# Reading a nanobody interface on ribosome-binding factor A

Our target is ribosome-binding factor A from Myxococcota, possibly a single domain of it: MREERDGGHRHLRLQELVLEELQSLLRDDITDPALVDVEIGAVVLSPDYRHARVHFSLRTPLALGHAAGNPATEAALRGSAERALTRATPFLRARLAEAIDMKRVPELRFVFDGVASSG

Our starting binder is this nanobody: QVQLVESGGGLVQAGGSLRLSCAASGNLADFSIVGWYRQTPGSQRELVATIVIAIGDPAGNTNYVDSVKGRFTISGDNAKNTVYLQMSSLKPEDTAVYYCNLIQRYPRSRDAEDYWGQGTQVTVSS

Co-folded model of the target and the binder:
């Protein structure tokens, strides 16, 4: 069976490219300390490519000691990260436009997946 | 180094209000997690309220344990390097020593610094 060049293959490829670029930007280019513990785990593009759900988690460093694992602290850290991601969105979208050949840069919607252990 | 000084404790009747202050001094970072904790004799310190403050979000992000939601409000005043706990509708079970905790981080560092104040007594009479 010949490989299809349909929307499904391009859709999955674009999701992978957006994921990789966002991960690279957070690792290498963003200096906001509220984002230092944010890890992007997945990107889900809408069928019309206008929206991207960007799944993220927070790595809680062991140096936070007694604060690590406390639900109220985790909720406050989540709020701080979500506001920081919102502040960074224009920068992230501009860099996606530069790095990826796409007709339209999707609107980014951040989805919190919880606190992840870090290695 | 950072020093934390709590103040504002005292004796108050049930239903009353108090405002606690946690004033920070020293080498303060641009990202901090400030928590109010309370402790009764024979128990561990328990978190009451927390605020996460980042330089790009100086109003901060707050959260509370269920037992104080709607009664306590944590807030910051960055010009004074001070975090407040406004306590309202106080109950005798709120009687404790209240401690301020500061955890701070520097840009591009995963290390954190952890500081405690010496505590301020709150006593709520029935």
């Amino acid at each position: 069976m010949r490989e299809e060049r349909d929307g499904g293959h391009r859709h999955l490829r674009l999701q992978e490219l957006v994921l990789e670029e966002l991960q690279s930007l957070l690792r290498d280019d963003i200096t906001d300390p509220a984002l230092v513990d944010v890890e992007i785990g997945a990107v889900v593009l809408s069928p019309d490519y206008r929206h991207a759900r960007v799944h993220f988690s927070l790595r809680t460093p062991l140096a936070l000691g007694h604060a690590a694992g406390n639900p109220a602290t985790e909720a406050a850290l989540r709020g701080s990260a979500e506001r920081a991601l919102t502040r960074a969105t224009p920068f992230l979208r501009a860099r996606l436009a530069e790095a990826i050949d796409m007709k339209r840069v999707p609107e980014l919607r951040f989805v919190f997946d919880g606190v992840a252990s870090s290695g | 180094q950072v020093q934390l000084v709590e103040s504002g404790g005292g004796l108050v009747q049930a239903g009353g209000s108090l405002r606690l202050s946690c004033a920070a001094s020293g080498n303060l970072a641009d990202f901090s997690i400030v928590g109010w904790y309370r402790q009764t004799p024979g128990s561990q310190r328990e978190l009451v309220a927390t605020i996460v403050i980042a330089i790009g979000d100086p109003a901060g992000n707050t959260n509370y344990v269920d037992s104080v939601k709607g009664r306590f409000t944590i807030s910051g005043d960055n010009a004074k390097n001070t975090v407040y706990l406004q306590m309202s509708s106080l109950k005798p079970e709120d009687t404790a020593v209240y401690y301020c905790n500061l955890i701070q981080r520097y840009p591009r560092s995963r290390d954190a610094e952890d500081y405690w104040g010496q505590g301020t007594q709150v006593t709520v009479s029935s």

Both chains are numbered sequentially, without an antibody numbering scheme. Every structure and binding effect here is computed, and none is measured.

The site combines helices and loops. The target offers a nonpolar patch around P33, A34, L64 and L77, a helical face of small residues from A72 to S80, a histidine at H66, and charges including D37, R59, R83 and R87. We compare each mutant with the parent sequence, meaning the best design so far. Changes always refer to the nanobody.

## 1. V52A, D57F and R105E

With V52A and D57F in CDR2 and R105E in CDR3, we get a much poorer predicted binder, with no dependable model of the complex. In the parent, V52 rests against the target's A76, L77 and S80, D57 forms a salt bridge with its R83, and R105 forms another with its D37. Alanine fills less space, phenylalanine has no charge, and glutamate would face another acid. Any of these could explain the loss, so we keep the parent.

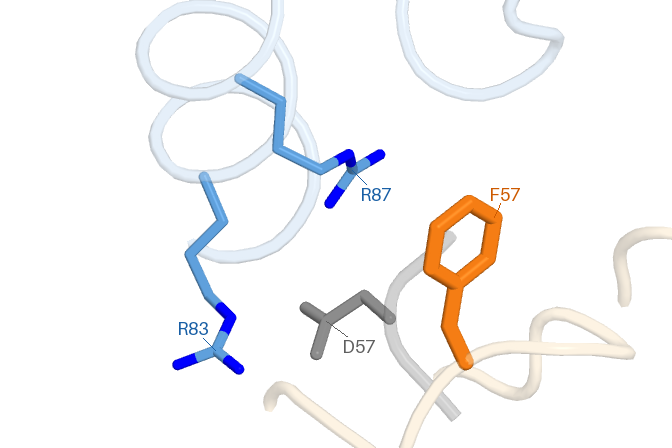
D57F, overlaid on the parent's pose, near target R83 and R87, with the old side chain gray, the new one orange and target residues blue. Throughout, dashed lines are the polar contacts of just the one model drawn; only those that persist from model to model count as bonds in the text.

## 2. D57N, I103Y and R110S

This mutant, D57N with I103Y and R110S, is predicted to bind far more weakly. Its placement is uncertain, so we reason from the parent. Asparagine keeps the shape of D57 but lacks the charge that pairs with target R83. Tyrosine may crowd the spot where CDR3's I103 meets target L64 and H66. Serine removes a possible repulsion between R110 and target R59, but probably their close contact too.

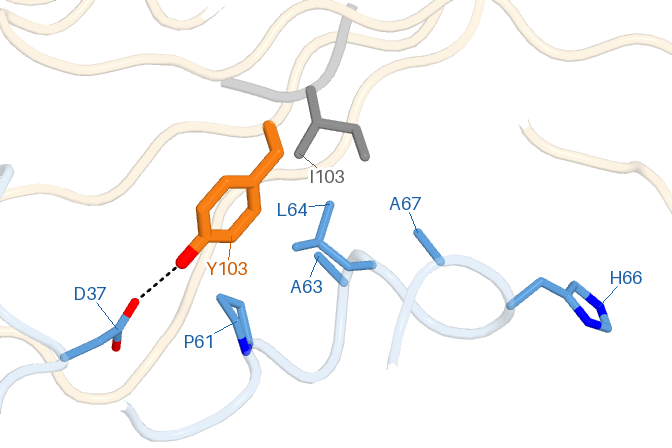
I103Y beside target L64, H66 and A67.

## 3. D57G, R105F and D114E

Combining D57G, R105F and D114E also gives a far poorer predicted binder, without a reliable pose. Neither glycine nor phenylalanine can maintain the salt bridges to target R83 and D37. Glutamate keeps the charge of CDR3's D114, though its extra length may disturb the hydrogen bond to target H66.

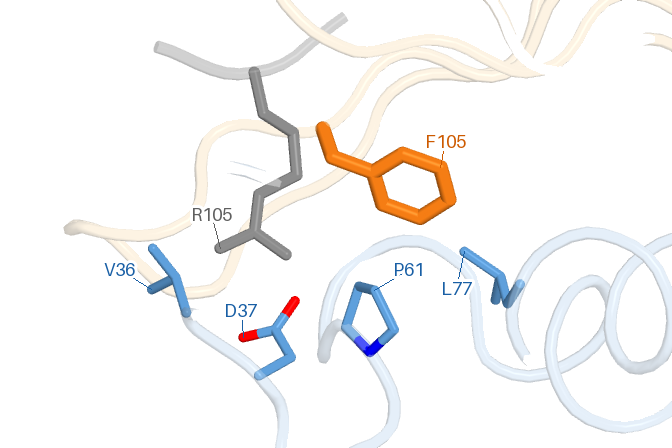
R105F near target V36, D37 and P61.

## 4. F31A, D57W and I103P

F31A, D57W and I103P weaken predicted binding sharply and leave the docking unresolved. F31, in CDR1, lays its ring against target P33, A34 and L77, a surface alanine is too small to cover. Tryptophan puts neutral bulk opposite target R83, and proline may bend CDR3 where it meets target L64.

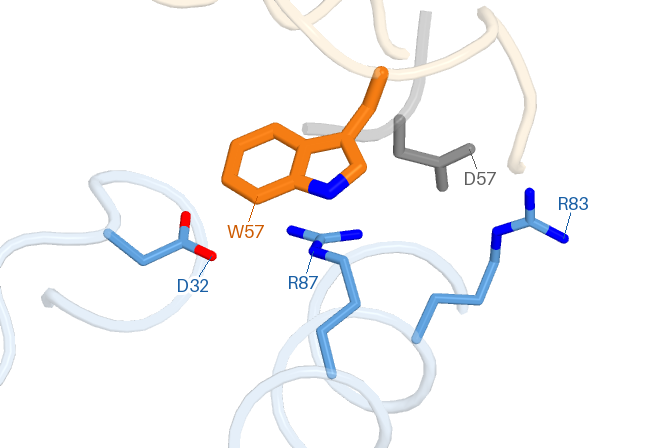
D57W, overlaid on the parent's pose, near target D32, R83 and R87.

## 5. G56S, D57A and R110S

The G56S, D57A and R110S mutant is a much poorer predicted binder, again with no trustworthy pose. CDR2's G56 hydrogen-bonds to target R87 through its backbone, which serine might reshape. The other changes remove side chains that meet target R83 and R59. Every mutant so far has lost D57, which makes it a suspect, although it never changes alone.

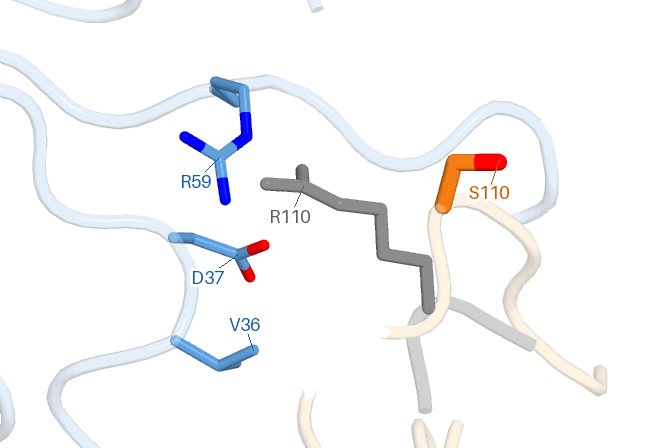
R110S near target V36, D37 and R59.

## 6. N101T, I103V, R105M and A112R

We change CDR3 with N101T, I103V, R105M and A112R, and predicted binding becomes far weaker. No convincing complex emerges, even with D57 intact. The shorter threonine and valine may fall short of target H66 and L64, methionine cannot form the salt bridge to target D37, and arginine may be too large where A112 touches target A63.

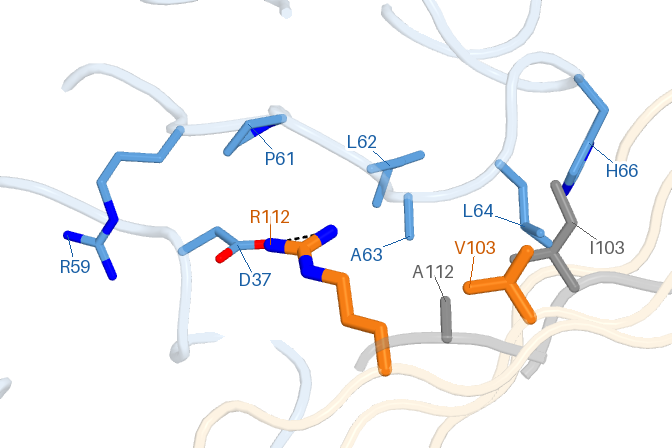
A112R and I103V among target R59, A63, L64 and H66.

## 7. T50D, I103Y and R110G

T50D, I103Y and R110G produce a far poorer predicted binder whose position is uncertain. CDR2's T50 sits against target A72, which offers an aspartate no compensating charge. Tyrosine again adds bulk by target L64 and H66, and glycine removes the side chain lying along target R59. Our parent is still the starting sequence.

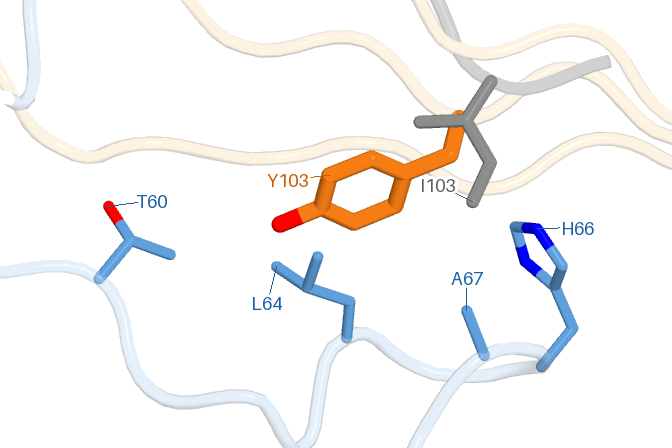
I103Y with target T60, L64, H66 and A67.

## 8. G56N, R108G and D114N

The mutant carrying G56N, R108G and D114N is predicted to bind more tightly, and becomes the parent sequence. Position 56 trades its backbone hydrogen bond to target R87 for contact with target D32. In CDR3, position 108 loses only a faint touch on target T31, while position 114 moves its hydrogen bond from target H66 to the backbone of target A63.

Unchanged residues adjust too. D57 adds a salt bridge to target R87, I55 reaches target P33, and R105 meets target V36, though I103 leaves target H66. An acid shared between two arginines is a plausible source of the gain, but we cannot credit any one change.

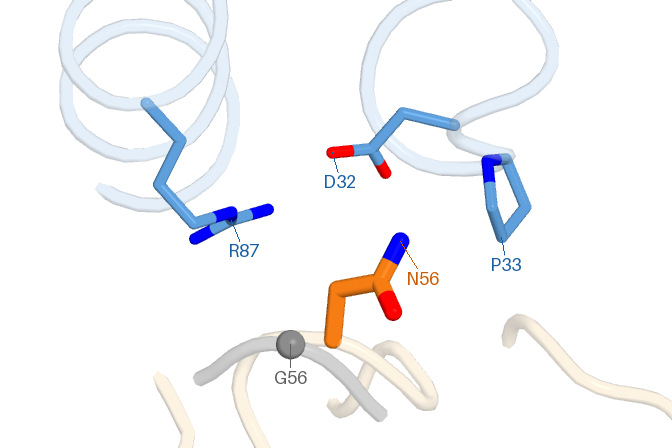
G56N beside target D32, P33 and R87.

## 9. L28I, A54S, P107G and D111E

L28I, A54S, P107G and D111E make a better predicted binder, and we carry all four forward. Positions 28 in CDR1 and 111 in CDR3 make no lasting target contact before or after. In CDR2, position 54 extends its light touch from target A34 to D32 and P33, while CDR3's new G107 grazes target P33 and V36.

The clearer differences are nearby: N56 now hydrogen-bonds to target D32, and R105 to the backbone of target P33. Perhaps replacing a rigid proline lets the loop settle, but the effect is not isolated.

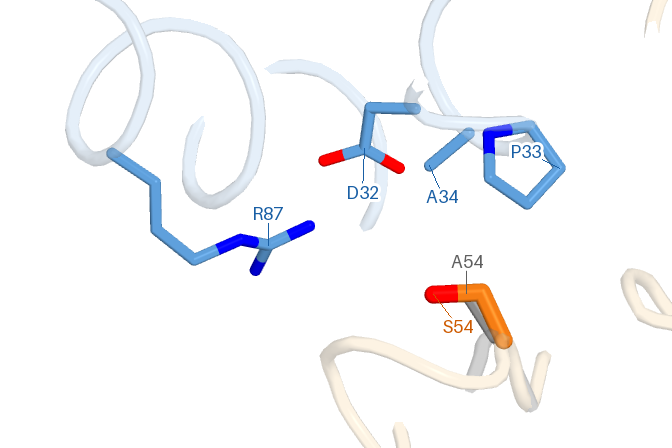
A54S near target D32, P33, A34 and R87.

## 10. D30E, I33H, N56D and G107T

With D30E, I33H, N56D and G107T, the nanobody is predicted to bind much more weakly, so the parent stays. Here we can inspect the new contacts. D56 touches target R87, but loses the hydrogen bond to target D32 and puts a negative charge beside that acid. Target P33 loses its contacts with I55 and R105, and E30 barely reaches it where D30 sat close.

Some contacts are added: the binder's H33 meets target L64 as well as L77, T107 meets target T31, and R110 meets target V36. Repulsion and a looser hold on the proline probably outweigh them.

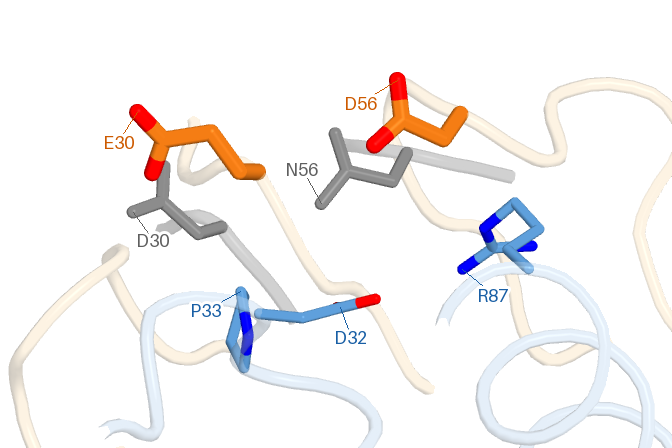
N56D and D30E around target D32, P33 and R87.

## 11. A29G, S32L and S54T

A29G, S32L and S54T yield a better predicted binder, which takes over as the parent sequence. Threonine adds a methyl group at position 54, and a glancing touch becomes firm contact with target A34, a sensible nonpolar match. R110 also gains contact with target V36 and a hydrogen bond to its backbone. The two CDR1 positions have no steady target contact either way, so contacts cannot tell us what they contribute.

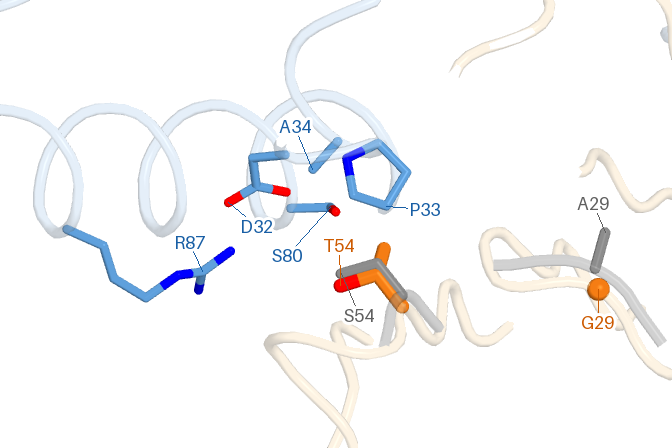
S54T and A29G, shown with target D32, P33 and A34.

## 12. T54K, N56D, I103P and R110S

Predicted binding is far weaker with T54K, N56D, I103P and R110S, and the complex cannot be placed reliably. Lysine brings a long, charged side chain to target A34, and aspartate again threatens a repulsion with target D32. Proline may disrupt the contact with target L64, while serine is unlikely to match arginine's reach to target V36 and R59.

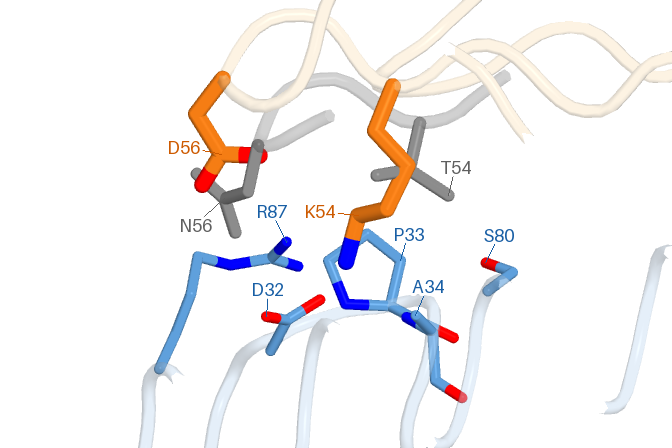
T54K and N56D, overlaid on the parent's pose, near target D32, A34 and R87.

## 13. F31Y, T54I, I55D and D57S

F31Y, T54I, I55D and D57S give a much poorer predicted binder with no credible pose. Tyrosine adds a hydroxyl at the target's nonpolar P33, A34 and L77 patch, and isoleucine adds bulk by A34. Aspartate replaces I55's hydrophobic contact with target P33 by a charge. Serine gives up the salt bridges to both target R83 and R87.

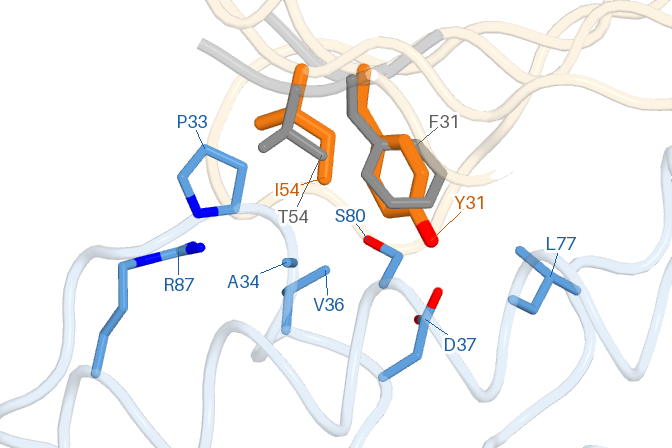
F31Y and T54I around target P33, A34 and L77.

## 14. V52T, G108M, S109R and N114G

The V52T, G108M, S109R and N114G mutant is predicted to bind far more weakly, and its docking is uncertain. Threonine matches valine's shape but brings a polar group to target A76, L77 and S80. In CDR3, G108 and S109 only skim target V36, so long replacements may not fit. N114 by now just brushes target A63, so lost contact would explain little there.

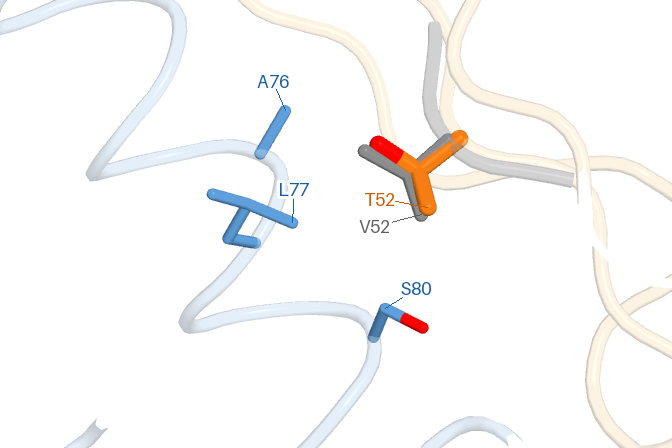
V52T, overlaid on the parent's pose, against target A76, L77 and S80.

## 15. F31Y, T54P, N56D and I103D

F31Y, T54P, N56D and I103D make a far poorer predicted binder, with no well-defined complex. The added hydroxyl may again suit target L77 and its neighbors poorly, and proline constrains CDR2 beside target A34. One new aspartate would face the target's acidic D32 and the other its hydrophobic L64, both unpromising partners.

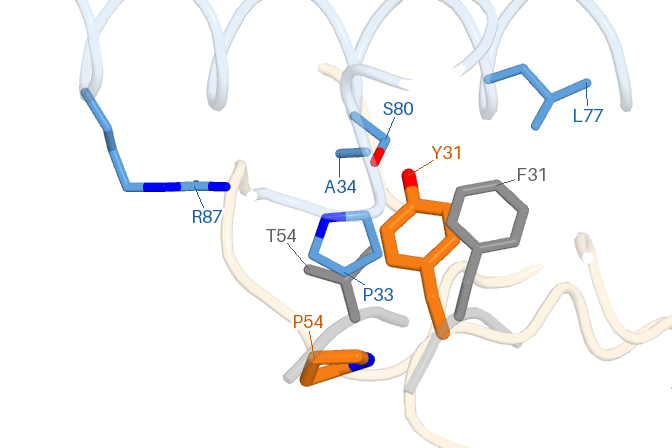
F31Y and T54P, overlaid on the parent's pose, near target P33, A34 and L77.

## What this target asks of a binder

Our best design is mutant 11, which carries L28I, A29G, S32L, A54T, G56N, P107G, R108G, D111E and D114N. It is a far better predicted binder than the start, with a confidently modelled interface.

Its sequence is: QVQLVESGGGLVQAGGSLRLSCAASGNIGDFLIVGWYRQTPGSQRELVATIVITINDPAGNTNYVDSVKGRFTISGDNAKNTVYLQMSSLKPEDTAVYYCNLIQRYGGSREAENYWGQGTQVTVSS

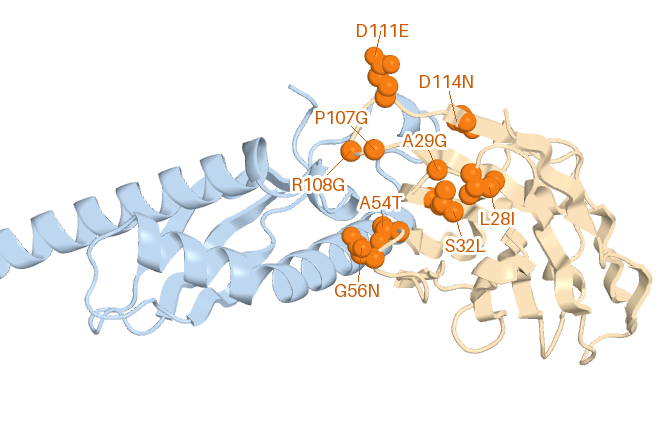
The final complex, with the target pale blue, the binder pale orange and side chains that differ from the start as orange spheres.

Because changes always come in groups, our lessons about single positions are inferences. The predictions favor a hydrophobic core: the binder's F31, I33, V52, I55 and I103 cover target P33, A34, L64 and L77. Alongside it, T50 and framework N61 and N63 lie on the target's helical face, while framework Y37 and W116 meet target H66 and L47 meets target N70.

Around that core, they favor an aspartate at 57 for target R83 and R87, an arginine at 105 for target D37, and an arginine at 110 reaching target V36, despite the nearby R59. A neutral asparagine at 56 suits target D32, and a modest side chain such as threonine at 54 suits target A34.

The predictions argue against an acid beside target D32, against giving up the salt bridges, and against shrinking the core side chains or making them polar. Every mutant with tighter predicted binding leaves that core in place and adjusts the loops around it.